Side chain edits in a minibinder for a Methylococcaceae dehydrogenase

The starting design is a 92-residue helical minibinder modelled against a largely helical surface of its target, an alcohol dehydrogenase iron-type/glycerol dehydrogenase GldA domain-containing protein from Methylococcaceae. All structures and outcomes here come from computation, with no experimental measurement.

Target sequence, possibly one domain of the protein: MLDFLKPKNVKIAESVARLFHPILHDIRSSNDGALPVSVLQDDYLIGYLAGSVAVAATFAGITNPKINGLTNLHFFERLFPKHGMTICRQHPEKMSSSEEYLSAYQEGVESFNKVIGSLEEKGLKNITANEVDLGSLSEHIAHVYPLTS

Starting binder sequence: MSIIRKIVEKALKRGKQPDLNNVVDIVEGELIKVYGKDPKKIKKILKLLDEFRKKNFPEFVKLYRKRDKEKAKKFIRKELKKLEKELEKILK

A model of the two together, with the target as the first chain:
């Protein structure tokens, strides 16, 4: 009973988050298994993630402002436990004030827009990480969080 | 040019076309910078922006699925100009 009660916005947030688990794993691997405190101030990373979930929510038909906000909150809390609210509250100011955040947001949007047909046909839960081009994010992660070995 | 018009034109210039979310999020951020210290005005603004998103996202998604970039760009510009007028009305 409870498994099918999971709200649509929660399912969307979790499906998008799973696509970024390898990126977070790489960051942890560069820092002895833990996310460094600096990751929460990484405008490129956070902006890219914000753009990605925004496209996913749009194509899932989330147009209620409260539900859209809860989708973003669940997504960021899934990736960064205890920090989702802070990230979401900063988003509009970052969009207007941080060129790096805005540029990364647009890149996240573009990455997910490339697979719009697959999103419509098979749904977000069936999209693989290979189908979403994360190349620029992967380059950023390799540069900012280099593996020691 | 009014501050509202400047904000909308800035968002249309900086936003990636055809992406309604991108443009509206920039408008929201700029309006928070200008009106964020006024609780009554910012509440009206955020309500209007939420209603704007709810009203326009289904048509935006439809145009996006068709890959019709020119119609999507025209739709976004047209609806943001209406939003501009509504913002000017509630902020006078």
């Amino acid at each position: 009973m409870l498994d099918f009660l999971k709200p649509k916005n929660v399912k969307i947030a979790e499906s998008v988050a799973r696509l970024f688990h390898p990126i977070l794993h790489d960051i942890r691997s560069s820092n002895d298994g833990a996310l460094p405190v600096s990751v929460l101030q990484d405008d490129y990373l956070i902006g890219y993630l914000a753009g990605s979930v925004a496209v996913a929510a749009t194509f899932a038909g989330i147009t209620n402002p409260k539900i859209n906000g809860l989708t973003n909150l669940h997504f960021f809390e899934r990736l960064f436990p205890k920090h989702g609210m802070t990230i979401c509250r900063q988003h509009p100011e970052k969009m207007s004030s941080s060129e790096e955040y805005l540029s990364a947001y647009q890149e996240g949007v573009e990455s997910f827009n490339k697979v719009i047909g697959s999103l419509e046909e098979k749904g977000l839960k069936n999209i693989t990480a290979n189908e979403v081009d994360l190349g620029s994010l992967s380059e950023h992660i390799a540069h900012v969080y280099p593996l020691t070995s | 040019m009014s501050i509202i018009r400047k904000i909308v034109e800035k968002a249309l210039k900086r936003g990636k076309q055809p992406d309604l979310n991108n443009v509206v999020d920039i408008v929201e951020g700029e309006l928070i910078k200008v009106y964020g210290k006024d609780p009554k005005k910012i509440k009206k603004i955020l309500k209007l922006l939420d209603e704007f998103r709810k009203k326009n996202f289904p048509e935006f998604v439809k145009l996006y699925r068709k890959r019709d970039k020119e119609k999507a760009k025209k739709f976004i510009r047209k609806e943001l100009k209406k939003l501009e007028k509504e913002l000017e009305k509630i902020l006078k």

Arg14, in the binder's first helix, forms a salt bridge with target Glu99 and touches target Leu102 and Gln106. The second helix lies along the target's His91, Pro92, Met95, Ser96 and Tyr105. In the third, Phe57 and Pro58 rest on target Thr63, while Tyr64 meets target Phe59 and hydrogen-bonds to target Asn113. Every edit is in the binder, and each mutant is compared with the template, meaning the best design so far.

Does Lys54 to Glu make the binder stickier to the target in the model? Yes, it is predicted to be stickier, and the mutant becomes the template. The third-helix lysine has no steady partner, whereas glutamate lies against target Pro65 and forms a salt bridge with target Lys66. Offering that target lysine an opposite charge probably accounts for the gain.

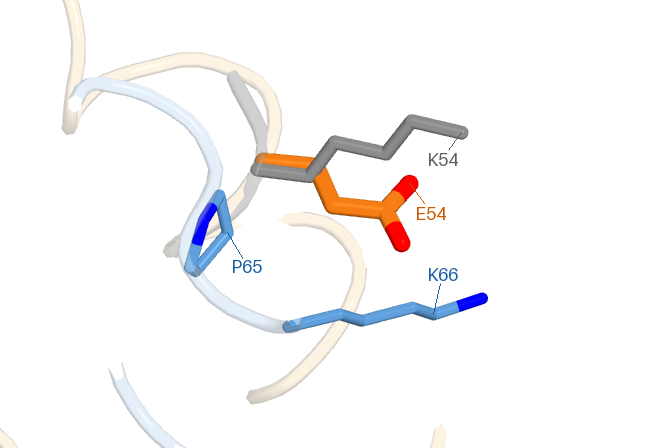
Lys54 to Glu near target Pro65 and Lys66, with the old binder laid onto the new pose, the old side chain gray, the new one orange and target residues blue. Each close-up shows one of several predicted models, with close polar atoms joined by dashes; the discussion ignores those that don't recur across predictions.

Gain, loss or no change from Arg65 to Glu? A large predicted loss. Arg65, in the third helix, contacts target Phe59 and Gly61 and hydrogen-bonds to the backbone of that phenylalanine. Glutamate only grazes target Thr58 and Phe59. It is shorter and cannot donate a hydrogen bond to a backbone carbonyl, which likely explains the drop.

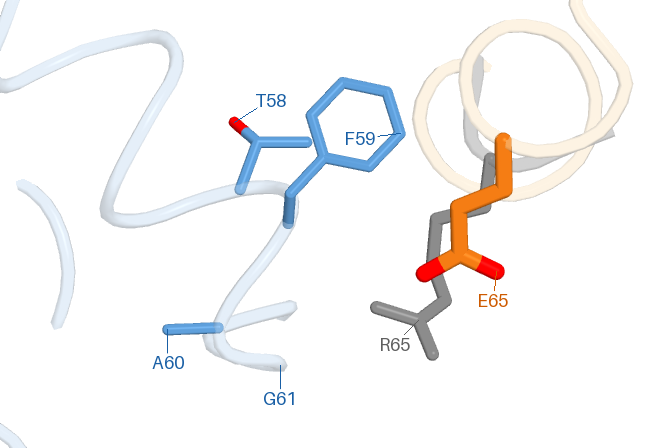
Arg65 to Glu beside target Thr58, Phe59, Ala60 and Gly61.

A mutant with Arg14 to Ser and Arg65 to Leu is predicted to bind about as well as the template: true or false? False; its computed binding is far worse. It cannot be placed reliably on the target, so its contacts are unknown. Serine cannot reproduce the salt bridge to target Glu99, nor leucine the hydrogen bond to target Phe59, and either loss could contribute.

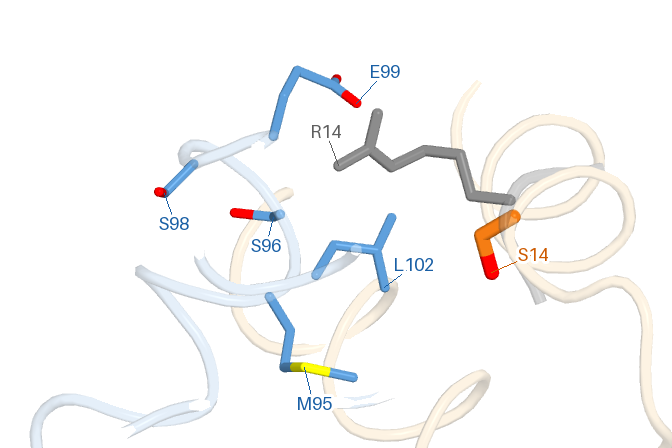
Arg14 to Ser, laid onto the earlier design's pose, near target Met95, Glu99 and Leu102.

In what direction, if any, does Asn22 to Gly move predicted binding? Upward, and the edit joins the template. The second-helix asparagine sits against target Met95 and Tyr105, which glycine scarcely reaches. Meanwhile, binder Gln17 gains a hydrogen bond to target Glu110. Removing the side chain may let this region settle more comfortably.

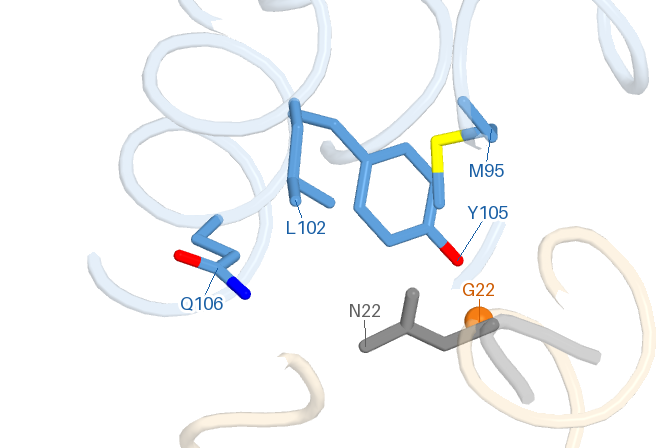
Asn22 to Gly with target Met95, Leu102, Tyr105 and Gln106.

Does Glu28 to Pro with Arg65 to Ala improve predicted binding? No, it is a large regression, and the model finds no dependable pose. In the template, Glu28 touches target Pro92 and Arg65 bonds to the backbone of target Phe59. Proline may distort the second helix, while alanine cannot make the arginine's bond. Their shares of the loss cannot be separated.

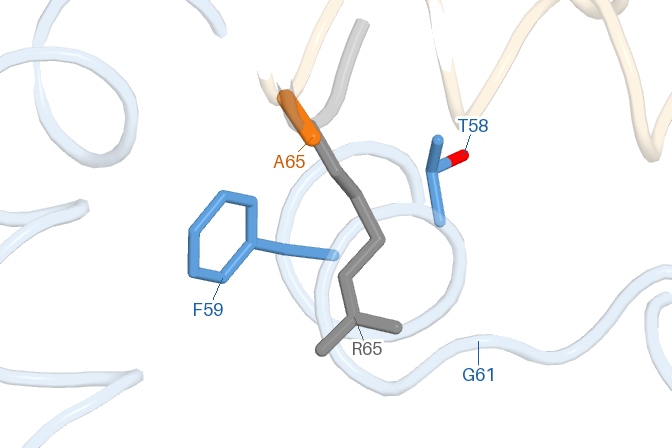
Arg65 to Ala, overlaid on the earlier design's pose, with target Thr58, Phe59 and Gly61.

Is the binder expected to be stickier with Arg14 to Trp? No, it is predicted to be less sticky. Tryptophan spreads over target Leu102, Tyr105 and Gln106, but the salt bridge to target Glu99 and the backbone hydrogen bond with target Gln106 disappear. Binder Lys16 and Gln17 also lose their contacts. The ring's packing apparently does not repay these losses.

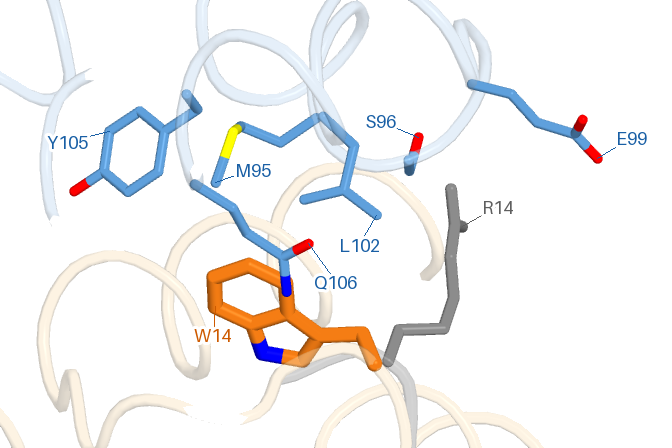
Arg14 to Trp among target Glu99, Leu102, Tyr105 and Gln106.

Gain, loss or no change when Arg14 to Trp comes with Tyr64 to Thr? A large predicted loss. Tryptophan again gives up the salt bridge. In the template, Tyr64 contacts target Val55, Thr58 and Asn113, of which threonine retains only Thr58. Since this mutant fares worse than the tryptophan edit alone, shrinking binder position 64 seems to add a penalty.

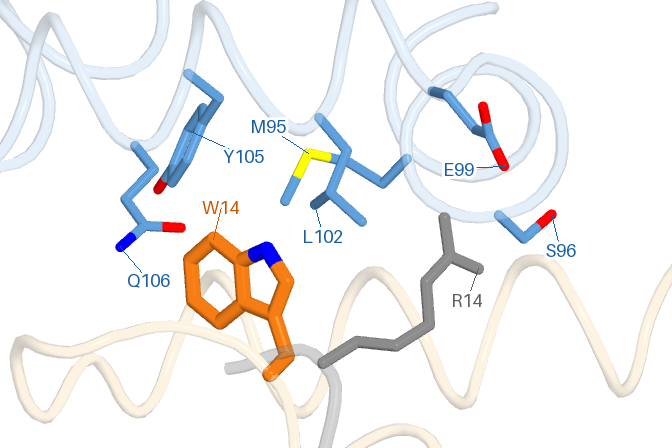
Arg14 to Trp in the double mutant, with target Glu99, Leu102 and Tyr105.

Gln17 to Arg with Asn21 to Trp leaves predicted binding about equal to the template's: true or false? True, and neither edit is carried forward. In the loop after the binder's first helix, arginine turns a hydrogen bond with target Glu110 into a salt bridge. Asn21, in the second helix, brushes target Thr58 and Tyr105, while tryptophan finds no lasting contact. Some third-helix packing is lost, perhaps offsetting the new charge pair.

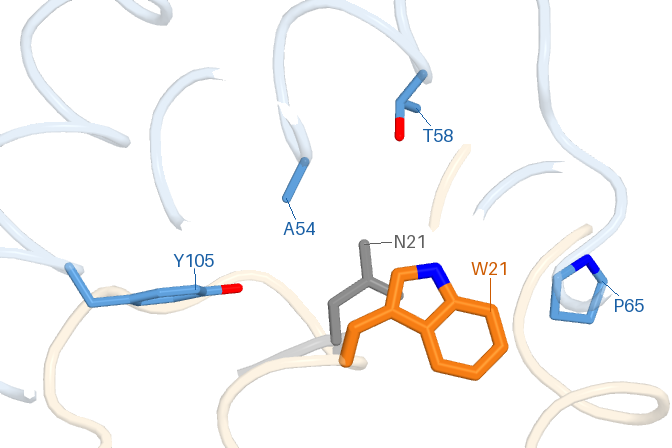
Asn21 to Trp with target Ala54, Thr58, Pro65 and Tyr105.

Which way, if any, does Lys10 to Ala move computed binding? It stays about level, and the template keeps its lysine. This first-helix residue only skims target Ser96, so there appears to be little to lose when alanine falls out of reach. The links from binder Gln17 to target Glu110 and from binder Glu54 to target Lys66 also vanish, suggesting that neither is indispensable.

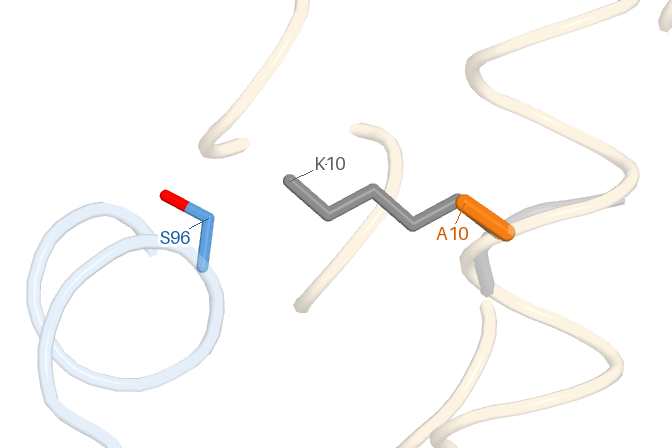
Lys10 to Ala near target Ser96.

Do Gly29 to Lys and Arg53 to Tyr together improve modelled binding? No, they bring a large predicted regression. In the template, second-helix Gly29 lies close to target Pro92, Glu93 and Ser96, and third-helix Arg53 leans on target Pro65. Crowding at the glycine's position is one possibility, but the mutant's placement is too uncertain for contacts to explain the result.

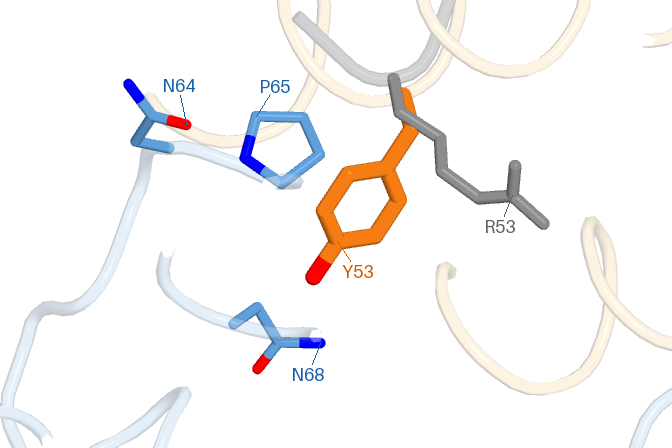
Arg53 to Tyr, superimposed on the earlier design's pose, with target Asn64, Pro65 and Asn68.

Does Asp25 to Arg with Glu30 to Asp make the modelled binder stickier? No, it is predicted to be far less sticky. Both edits lie in the second helix. Arginine keeps contact with target His91 and Met95 and adds target Pro92, but loses the aspartate's hydrogen bond to the histidine. The shorter Asp30 hardly reaches target Ser96, where glutamate rests in the template. Either edit could be responsible.

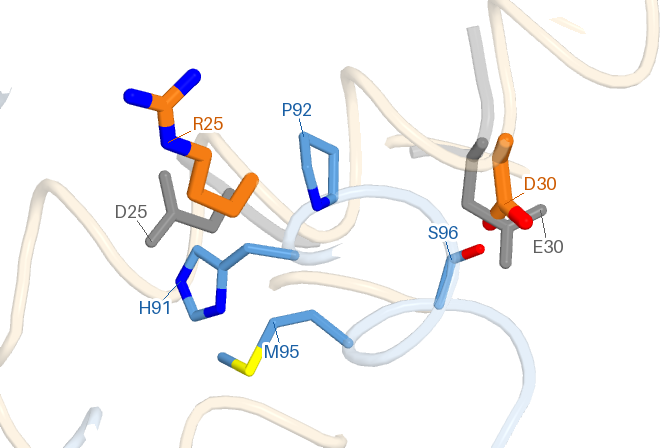
Asp25 to Arg and Glu30 to Asp facing target His91, Pro92, Met95 and Ser96.

Gain, loss or no change from Gly15 to Ile with Tyr64 to Phe? A predicted gain, and both edits enter the template. Loop residue Gly15 grazes target Gln106, and isoleucine extends that light contact to target Met95 and Leu102. Phe64 gives up target Val55 and the hydrogen bond to target Asn113, settling against target Thr58, Phe59 and Ile116. A nonpolar ring plausibly suits this largely hydrophobic patch, although neither edit is tested alone.

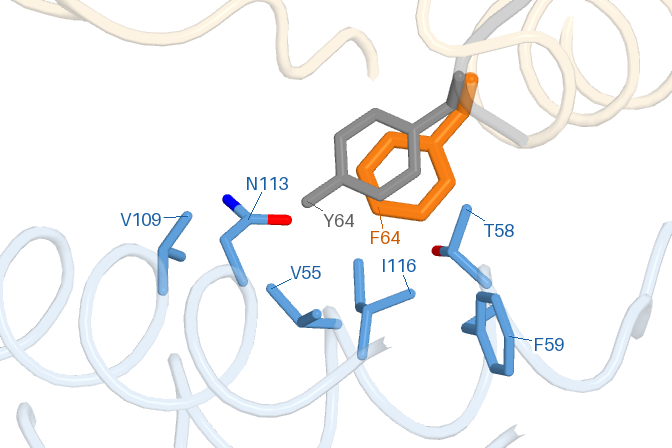
Tyr64 to Phe among target Val55, Thr58, Phe59, Asn113 and Ile116.

With Ile15 to Glu and Phe64 to Val, the mutant is expected to match the template: true or false? False; it is predicted to bind far worse. Glu15 holds none of the isoleucine's light contacts, and Val64 keeps target Phe59 but loses target Thr58 and Ile116. Like threonine earlier, valine may be too small to span the patch, though the glutamate could share the blame.

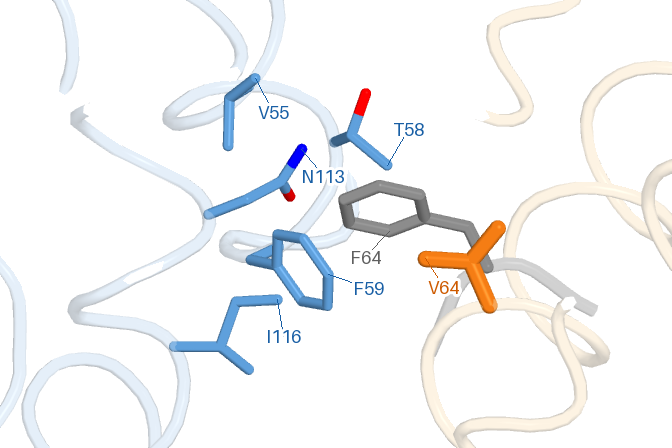
Phe64 to Val with target Thr58, Phe59 and Ile116.

In what direction, if any, does Gly29 to Lys alone move predicted binding? Steeply downward. Lysine presses against target Pro92, Glu93 and Ser96, which glycine only brushes, and even forms a salt bridge with that glutamate. Elsewhere some contacts appear, while binder Asp25 loses packing with target His91 and binder Ile26 with target Leu102. The contacts do not clearly explain so large a loss, but the added bulk may disturb how the helix sits.

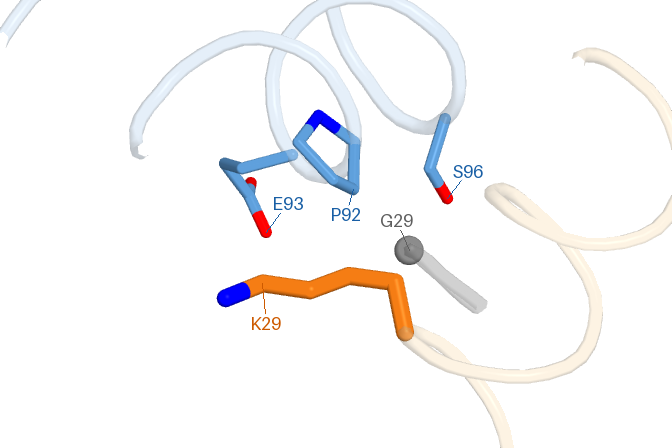
Gly29 to Lys against target Pro92, Glu93 and Ser96.

Is Arg14 to Val with Gly22 to Val an improvement in computed binding? No, it is a large regression. Val14 loses the salt bridge to target Glu99 and scarcely meets target Leu102 and Gln106. Val22 fills space against target Met95 and Tyr105, while binder Asp19 loses its hydrogen bond to that tyrosine. The result fits the earlier preferences for arginine and glycine, without showing which matters more.

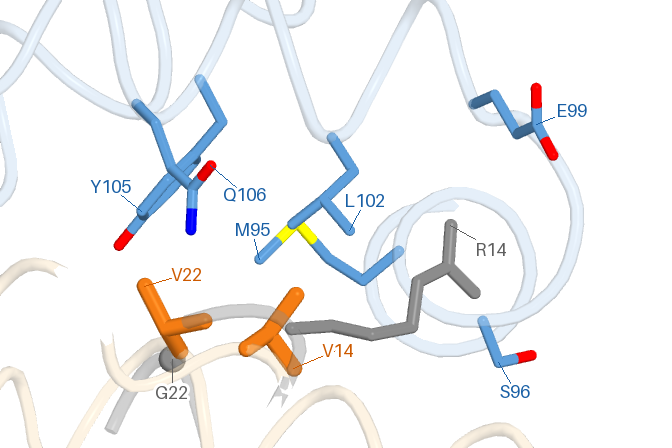
Arg14 to Val and Gly22 to Val with target Met95, Glu99, Leu102, Tyr105 and Gln106.

Do Phe57 to Gly and Val61 to Ile make the binder stickier in the model? Yes, it is predicted to be stickier, and both third-helix edits pass into the template. Phe57 lies on target Thr63 and Pro65, whereas glycine only skims the threonine. Ile61 meets target Gly61 and Thr63, just as valine does. No new partner explains the gain; removing a ring while enlarging its neighbour may improve the fit along this target loop.

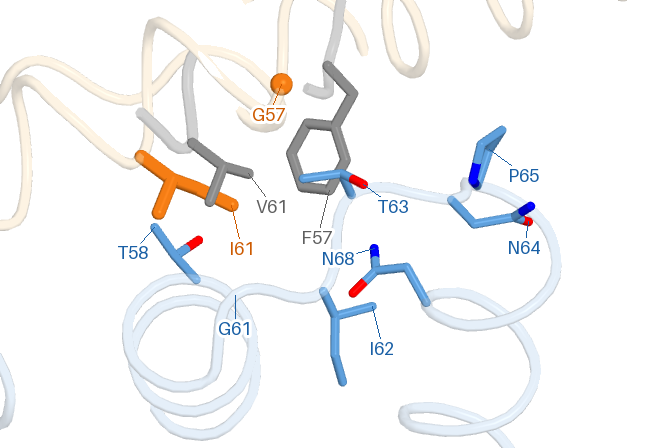
Phe57 to Gly and Val61 to Ile along target Gly61, Ile62, Thr63 and Pro65.

Gain, loss or no change from Asp25 to Arg with Ile26 to Leu? Essentially no predicted change, so the template stands. Arg25 touches target His91 and Pro92 without the aspartate's hydrogen bond. Leu26 keeps target Met95 and trades target Leu102 for target Ser96. Arginine is tolerated here, which casts suspicion on Glu30 to Asp in the earlier pairing, although the template and companion edit both differ.

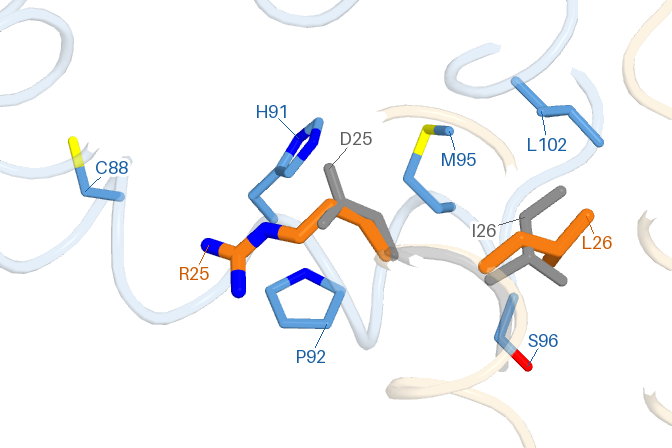
Asp25 to Arg and Ile26 to Leu with target His91, Pro92, Met95, Ser96 and Leu102.

The best design overall carries Gly15 to Ile, Asn22 to Gly, Lys54 to Glu, Phe57 to Gly, Val61 to Ile and Tyr64 to Phe. It is predicted to bind far better than the start, and its interface is modelled with confidence.

Final binder sequence: MSIIRKIVEKALKRIKQPDLNGVVDIVEGELIKVYGKDPKKIKKILKLLDEFREKNGPEFIKLFRKRDKEKAKKFIRKELKKLEKELEKILK

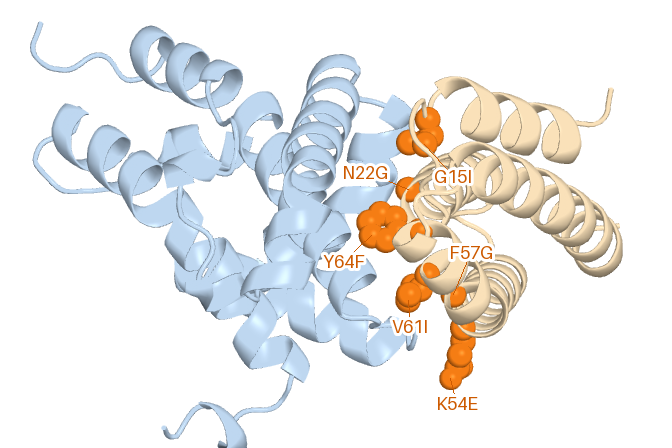
The whole final complex, with the target pale blue, the binder pale orange and side chains that differ from the start as orange spheres.

For this target, the predictions favor keeping binder Arg14, which pairs with target Glu99, and binder Arg65, which bonds to the backbone of target Phe59. Every mutant replacing either fares worse. They also favor glutamate over lysine at binder position 54, near target Pro65 and Lys66. On the evidence of paired edits, they prefer an aromatic ring at binder position 64 against target Thr58, Phe59 and Ile116, with Phe64 accompanied by Ile15, and the binder's Gly57 and Ile61 together along the target loop at Gly61 and Thr63.

Along the binder's second helix, the predictions favor glycine at positions 22 and 29, retain a hydrophobic residue at 26 against target Met95, and more tentatively prefer glutamate at 30. They argue against replacing the two key arginines, shrinking the ring at 64 or adding bulk at those glycines, even where the larger side chain offers a new salt bridge.